Scientist: The target is a cytoplasmic protein from Bacillota, possibly one domain of it: MKIRDLLPIGSIVRLKDGEKRLMINGIMQSDASGDGKEYNYLGILYPEGHIGDQFQYLFNHEDIKEIVFRGYEDIERTEFLDKLTKLYEQ

The starting nanobody, numbered sequentially like the target: QVQLVESGGGLVQAGGSLRLSCAASGSVSSIYKMGWYRQAPGKQRDFLAVIYIDGSTNYADSVKGRFTISRDNAKNTAYLQMNSLKVEDTAVYYCAATLEKYRRSAYWGQGTQVTVSS

Co-folded model of the target and the binder:
């Protein structure tokens, strides 16, 4: 998955194994206390927002079955993704 | 609702082996993944190994080839076989389990001390 092709933060999605909608509020997340993997997305419950660490979800683009809403995109985001791409893909 | 209990820790000479067990109890229908971690005094907790419900695994580079994770789904138990132990492996070893595939949070055990002497 190329970083430039990731969904923007604020996107609302449903995962293949669930009905609850999640809002993406982070990308390219690794958790030193997790399973040693890096994930494309960190999500929180929609519409509740951040209501505690126990309601955070890590997943990849292939885990998404539906994009309910695609978040905001602009030149500032494009420039950030360019920087991030240099750190990860090269 | 779910409790994890590690066992099998202790004192061992460098070059030796130990097998850790982590048994999950309580109202447990299935466990998506189980993992092993360790923490030495004054250091951050380190990821070691994880095993998923489908049997797939992932290992930290520092233990690859020396440590093997396995699980018995019928017993809701994970195992960590530790071979060729080094003094640097001295730490408290923790087990964690995530019941649901995507959830970031996990249940954690109390830890078991492993001490490797030269």
């Amino acid at each position: 998955m190329k970083i430039r092709d990731l969904l923007p933060i604020g996107s609302i999605v449903r995962l293949k194994d669930g009905e609850k909608r999640l809002m993406i509020n982070g990308i390219m997340q690794s958790d030193a206390s997790g399973d040693g993997k890096e994930y494309n997305y960190l999500g929180i419950l929609y519409p509740e927002g951040h209501i505690g660490d126990q309601f955070q979800y890590l997943f990849n683009h292939e885990d998404i079955k539906e994009i309910v809403f695609r978040g905001y995109e602009d030149i500032e985001r494009t420039e950030f993704l360019d920087k991030l791409t240099k750190l990860y893909e090269q | 609702q779910v409790q994890l209990v590690e066992s099998g820790g202790g004192l061992v000479q460098a070059g030796g082996s130990l097998r850790l067990s982590c048994a999950a109890s309580g109202s447990v229908s299935s466990i998506y993944k189980m993992g092993w971690y360790r923490q030495a005094p004054g250091k951050q907790r380190d990821f070691l190994a994880v095993i998923y419900i489908d049997g797939s695994t992932n290992y930290a580079d520092s233990v690859k080839g020396r440590f093997t994770i396995s699980r018995d789904n019928a017993k809701n138990t994970a195992y960590l076989q530790m071979n060729s132990l080094k003094v640097e492996d001295t730490a408290v070893y923790y087990c964690a389990a995530t019941l649901e595939k995507y959830r970031r949070s996990a249940y954690w055990g109390q830890g078991t001390q492993v001490t490797v002497s030269s």

Colleague: All structures and outcomes here are computed predictions, not measurements.

Scientist: Is Y102H+R103K+R104K, in CDR3, bad news for binding? Y102 touches target L15, D17, Y57, L58, F59 and D63; R103, target Q54 and Y57; R104, target L42, Q56 and L58.

Colleague: No, it's predicted good news, and becomes the running best. H102 keeps the hydrogen bonds to target D17 and L58 and adds another to L58's backbone, which may help. The lysines keep only some of the arginines' contacts, and no single edit can take credit.

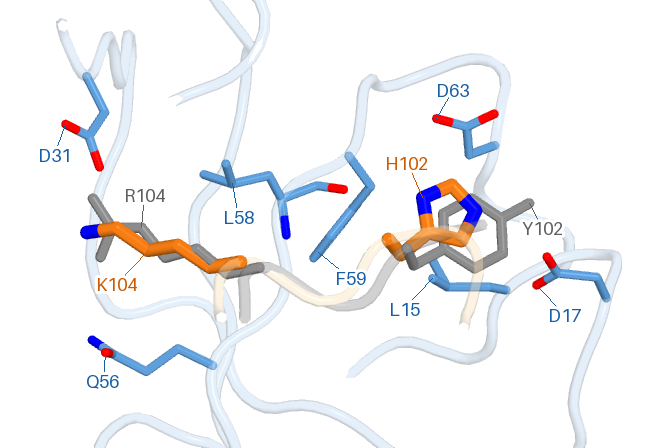
Y102H and R104K beside target D17, Q56 and L58, with old side chains gray, new ones orange and target residues blue. The close-ups each come from a single predicted structure, whose polar contacts are dashed; some don't hold up in repeat predictions, and the text doesn't count them.

Scientist: Claim: V50E+H102V+K103Y beats the running best. V50, in CDR2, rests against target D35; H102 bonds to target D17 and L58; K103 meets target Q54 and Y57. Agree?

Colleague: Disagree; predicted binding is far worse, with no reliable placement. Glutamate may repel target D35, and valine lacks histidine's side-chain hydrogen bonds.

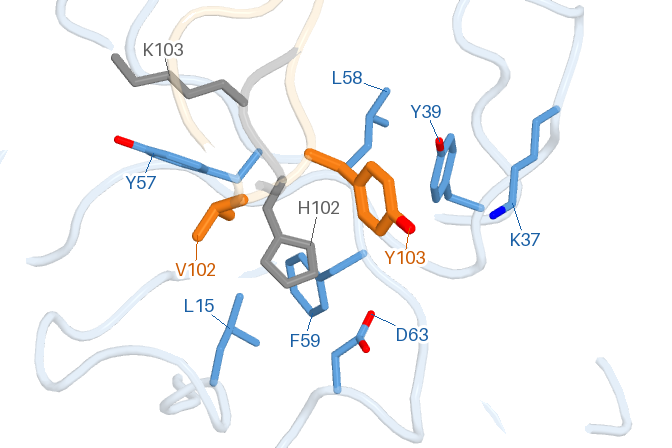
H102V and K103Y with target L15, Y57 and L58.

Scientist: Would dropping K103N+S105N mean missing a better binder? K103 hydrogen-bonds to target Q54's backbone and lies against target Y57; neighboring S105 touches that same Q54.

Colleague: No, drop it; modelled binding declines. Both asparagines reach target Q54, but N103 loses target Y57, perhaps being too short to lie along its ring.

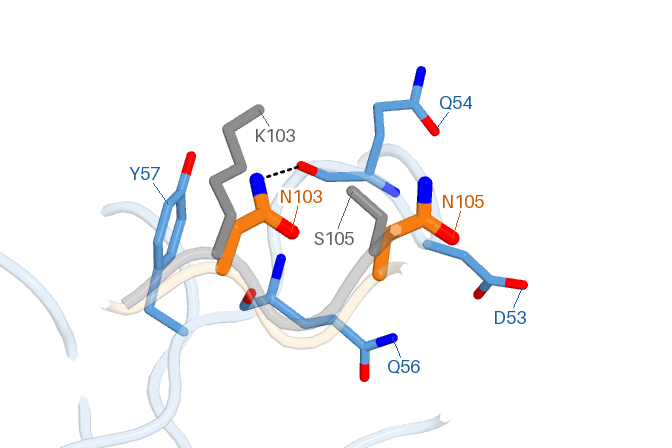
K103N and S105N with target Q54 and Y57.

Scientist: Give me a call on T98I: keep, cut or indifferent? T98, in CDR3, has no consistent target contact.

Colleague: Keep; predicted binding improves, making this the running best. I98 nestles against target D31, binder K33 gains a salt bridge to that aspartate, and binder Y37 and K104 gain hydrogen bonds to target S33 and A32. Some contacts with target G34 and D35 go, so the extra nonpolar bulk probably reseats this loop.

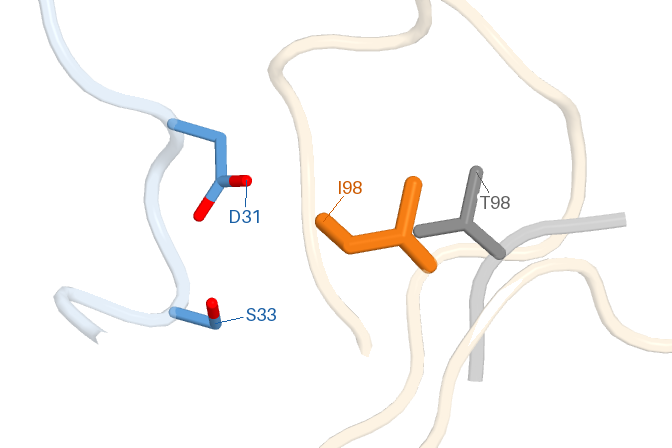
T98I with target D31 and S33.

Scientist: Verdict on H102Q? The histidine now sits against target L15, Y57 and D63, and hydrogen-bonds to target D17 and L58.

Colleague: Detrimental, by prediction. Only the backbone-to-backbone bond with target L58 survives. Being polar apparently isn't enough; glutamine doesn't reproduce the ring's fit.

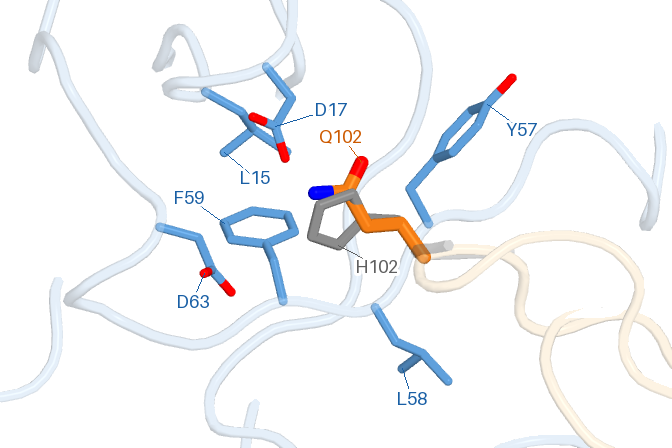
H102Q with target L15, D17, Y57 and D63.

Scientist: Is I98R+K103Y bad news? I98 contacts target D31, and K103 target Q54 and Y57.

Colleague: Yes, very bad news in the prediction. R98 forms a salt bridge with target D31 and Y103 retains target Y57, but the Q54 bond goes, and binder A106 leaves target A32 and S33. The bulkier residues may unsettle CDR3.

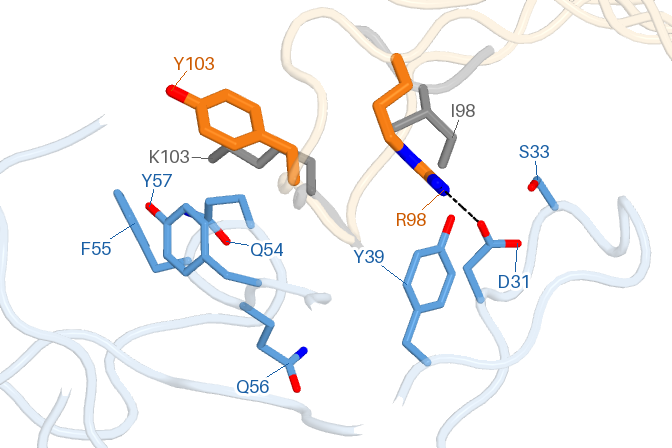
I98R and K103Y with target D31, Q54 and Y57.

Scientist: Claim: H102N+S105N binds better than the running best. H102 sits among target L15, D17, Y57, L58 and D63; S105 only grazes target A32, D53 and Q54. Agree?

Colleague: Disagree; it's expected to bind worse. N105 meets target D53, but N102 holds only target L58's backbone. As with glutamine, losing histidine's other contacts is the likely cost.

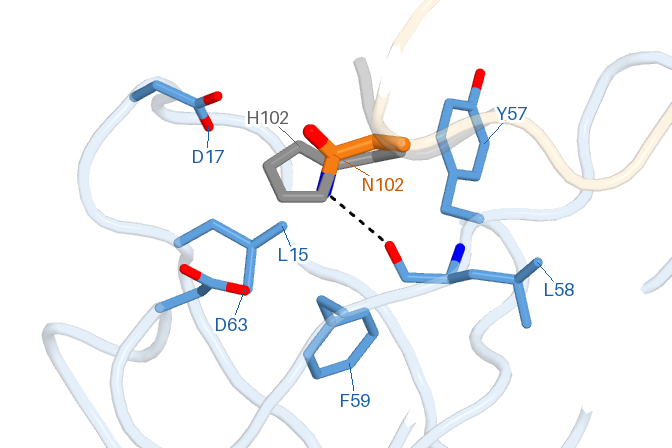
H102N with target L15, D17 and L58.

Scientist: If I drop K33L+A106G, do I miss a better binder? K33, in CDR1, forms salt bridges with target D31 and D35; A106, in CDR3, leans on target A32 and S33.

Colleague: No, drop it; predicted binding falls sharply. Leucine cannot pair with the aspartates, glycine hardly reaches target A32, and binder Y37 and W108 lose contacts with target S33. Both edits plausibly loosen the grip on this loop.

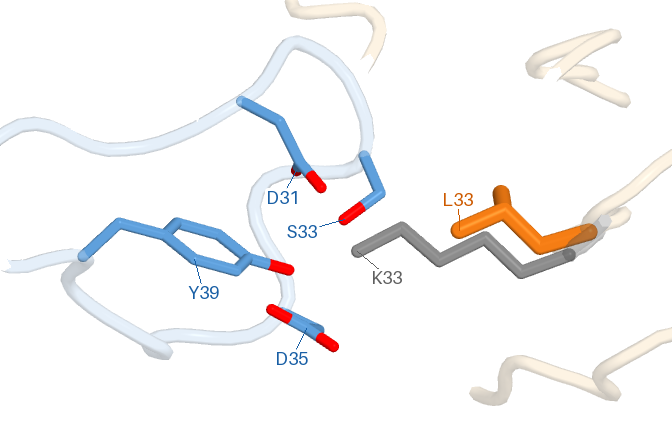
K33L with target D31, S33 and D35.

Scientist: Keep, cut or indifferent on Y52L+I98T? Y52, in CDR2, just brushes target D35 and K37; I98 rests on target D31.

Colleague: Cut; computed binding is much worse. Neither new residue holds a contact, and the hydrogen bonds that arrived with isoleucine disappear. Undoing T98I probably explains part of this, though Y52L may contribute.

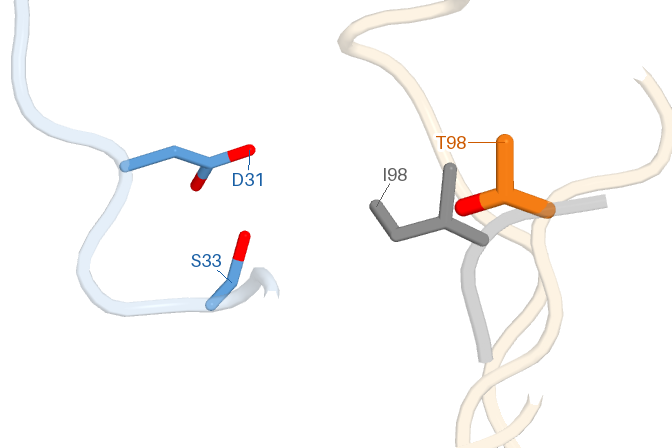
I98T with target D31 and S33.

Scientist: Verdict on H102R? Again, histidine contacts target L15, D17, Y57, L58 and D63.

Colleague: Neutral in the prediction, so histidine stays. Arginine preserves the packing and forms salt bridges with target D17 and D63, but loses the extra bond to L58's backbone. It probably fills the site comparably, with the added charge bringing no net gain.

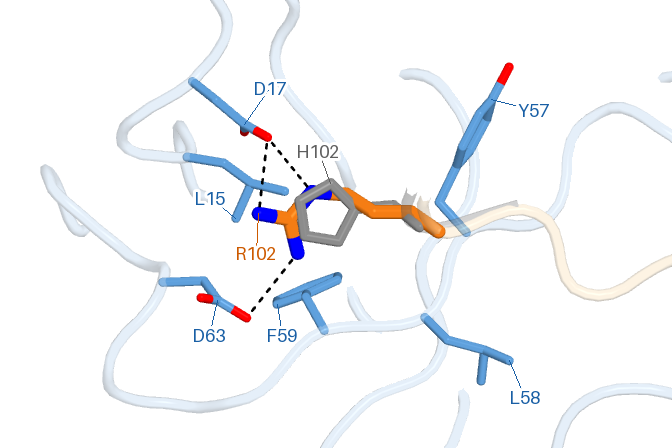
H102R with target D17, L58 and D63.

Scientist: Is K33R+S105T bad news? K33 pairs with target D31 and D35, while S105 skims target A32, D53 and Q54.

Colleague: Yes, modelled binding weakens. T105 bonds to target D53's backbone. R33 keeps its bridge to target D31 but trades D35 for hydrogen bonds to target S33, while binder I98 loses target D31. Arginine's broader tip may disturb the arrangement despite conserving charge.

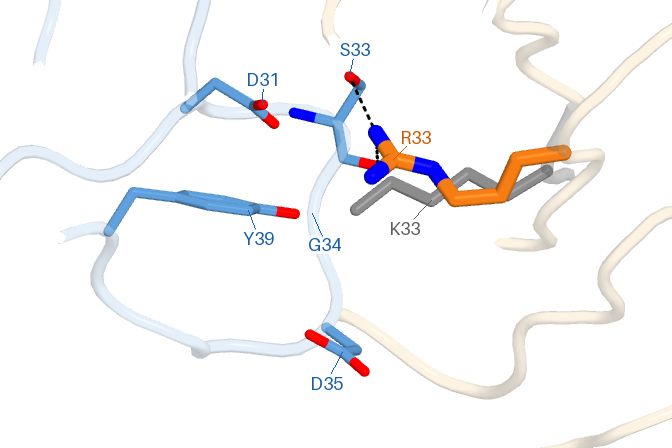
K33R with target D31, S33 and D35.

Scientist: Claim: K33A+K103L improves on the running best. K33 bridges target D31 and D35; K103 touches target Q54 and Y57. Agree?

Colleague: Disagree; it's predicted to be far worse, and the complex is too uncertain to read contacts from. Removing two positive charges facing acidic surroundings is a plausible cause.

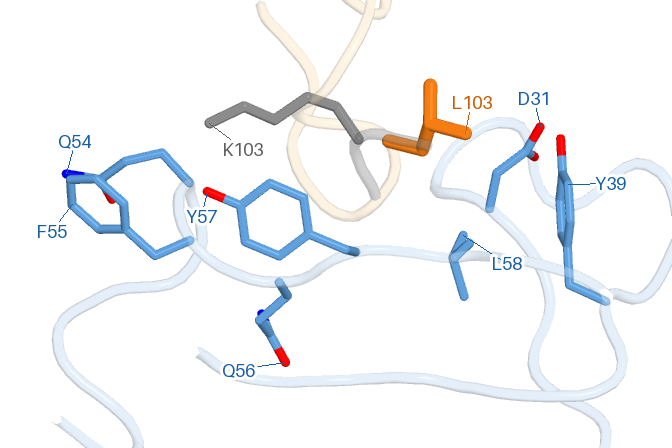
K103L with target Q54 and Y57.

Scientist: I'm tempted to drop I98T+K101S+A106Y, all in CDR3. I98 touches target D31, K101 hardly reaches target D17, and A106 contacts target A32 and S33. Would I miss a better binder?

Colleague: No; expected binding drops steeply, and no dependable binding position emerges. Isoleucine's benefit is presumably lost, and tyrosine may not fit where alanine did.

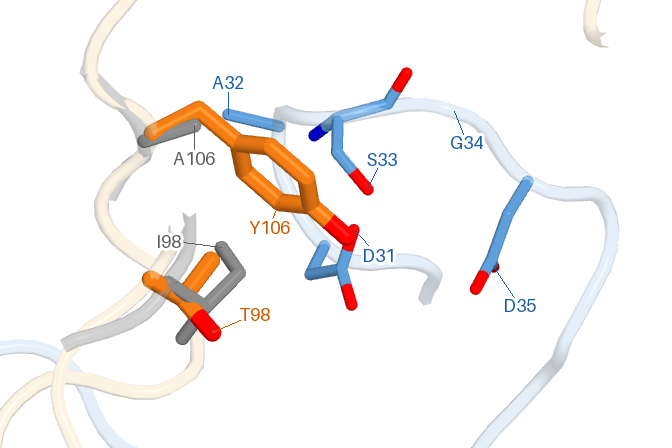
A106Y and I98T, laid onto the earlier design's pose, with target D31, A32 and S33.

Scientist: Your call on I98L? Isoleucine sits against target D31.

Colleague: Cut; predicted binding worsens greatly. Leucine still touches target D31, so the contacts don't explain it. Isoleucine's particular shape may matter, since leucine has the same size and threonine, which branches similarly, is smaller.

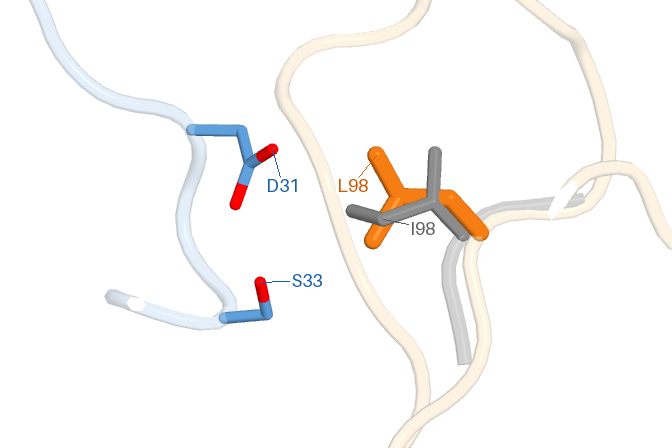
I98L with target D31 and S33.

Scientist: Verdict on Y52N+K103Y+S105R? Y52 grazes target D35 and K37, K103 holds target Q54 and Y57, and S105 brushes target A32, D53 and Q54.

Colleague: Strongly detrimental, as modelled. N52 makes no lasting contact and R105 meets target Q54. Y103 lies against target Y57 without the Q54 bond, while binder H102 loses that tyrosine, perhaps through crowding. K103Y keeps appearing in poor designs, but never alone.

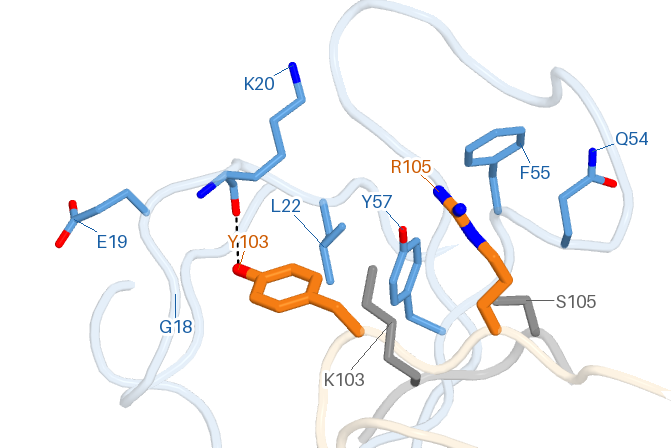
K103Y and S105R, with the old binder laid onto the new pose, beside target Q54 and Y57.

Scientist: Is K101G+K104R bad news? K101 scarcely reaches target D17; K104 lies against target Q56 and L58, with backbone bonds to target A32 and Q56.

Colleague: No, it's predicted good news, and becomes the running best. The restored R104 keeps those contacts, adds target D31 and L42, and hydrogen-bonds to target S30's backbone. Binder S105 gains a bond to target D53, while binder K103 loses its bond to target Q54. G101 only skims target Y57. Arginine's reach probably helps, though glycine's flexibility could too.

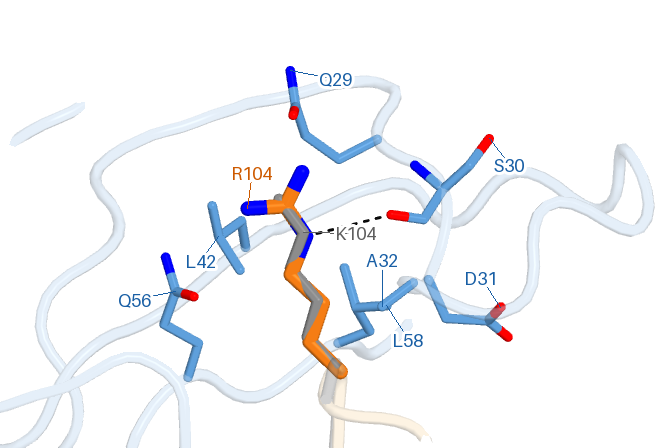
K104R with target S30, D31, L42, Q56 and L58.

Scientist: Which design is best overall?

Colleague: That one, carrying T98I+K101G+Y102H+R103K relative to the start. It is predicted to bind far better than the start, with a confidently modelled interface: QVQLVESGGGLVQAGGSLRLSCAASGSVSSIYKMGWYRQAPGKQRDFLAVIYIDGSTNYADSVKGRFTISRDNAKNTAYLQMNSLKVEDTAVYYCAAILEGHKRSAYWGQGTQVTVSS

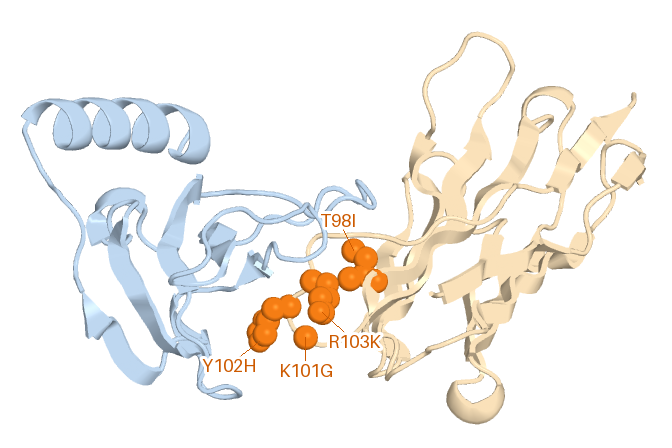
The final complex, target pale blue and binder pale orange, with side chains differing from the start as orange spheres.

Scientist: So what does this target want from a binder?

Colleague: The predictions favor gripping two neighboring regions. At the target's acidic D31–D35 loop, they favor binder K33 pairing with both aspartates, isoleucine specifically at binder 98, and a small A106, with framework Y37, F47 and W108 in support.

Along target Q56–L58, they favor backbone hydrogen bonds from binder 102 and 104. Position 102 suits histidine or arginine, which reach target L15, D17 and D63. Lysine at 103 lies along target Y57, and arginine at 104, tested together with G101, spans both regions.

They disfavor leucine or threonine at binder 98 and amide side chains at 102. Replacing binder K33, V50, Y52, K103, S105 or A106 also fares poorly, though only in combinations, so individual blame is uncertain. Even an added salt bridge is no guarantee of better predicted binding.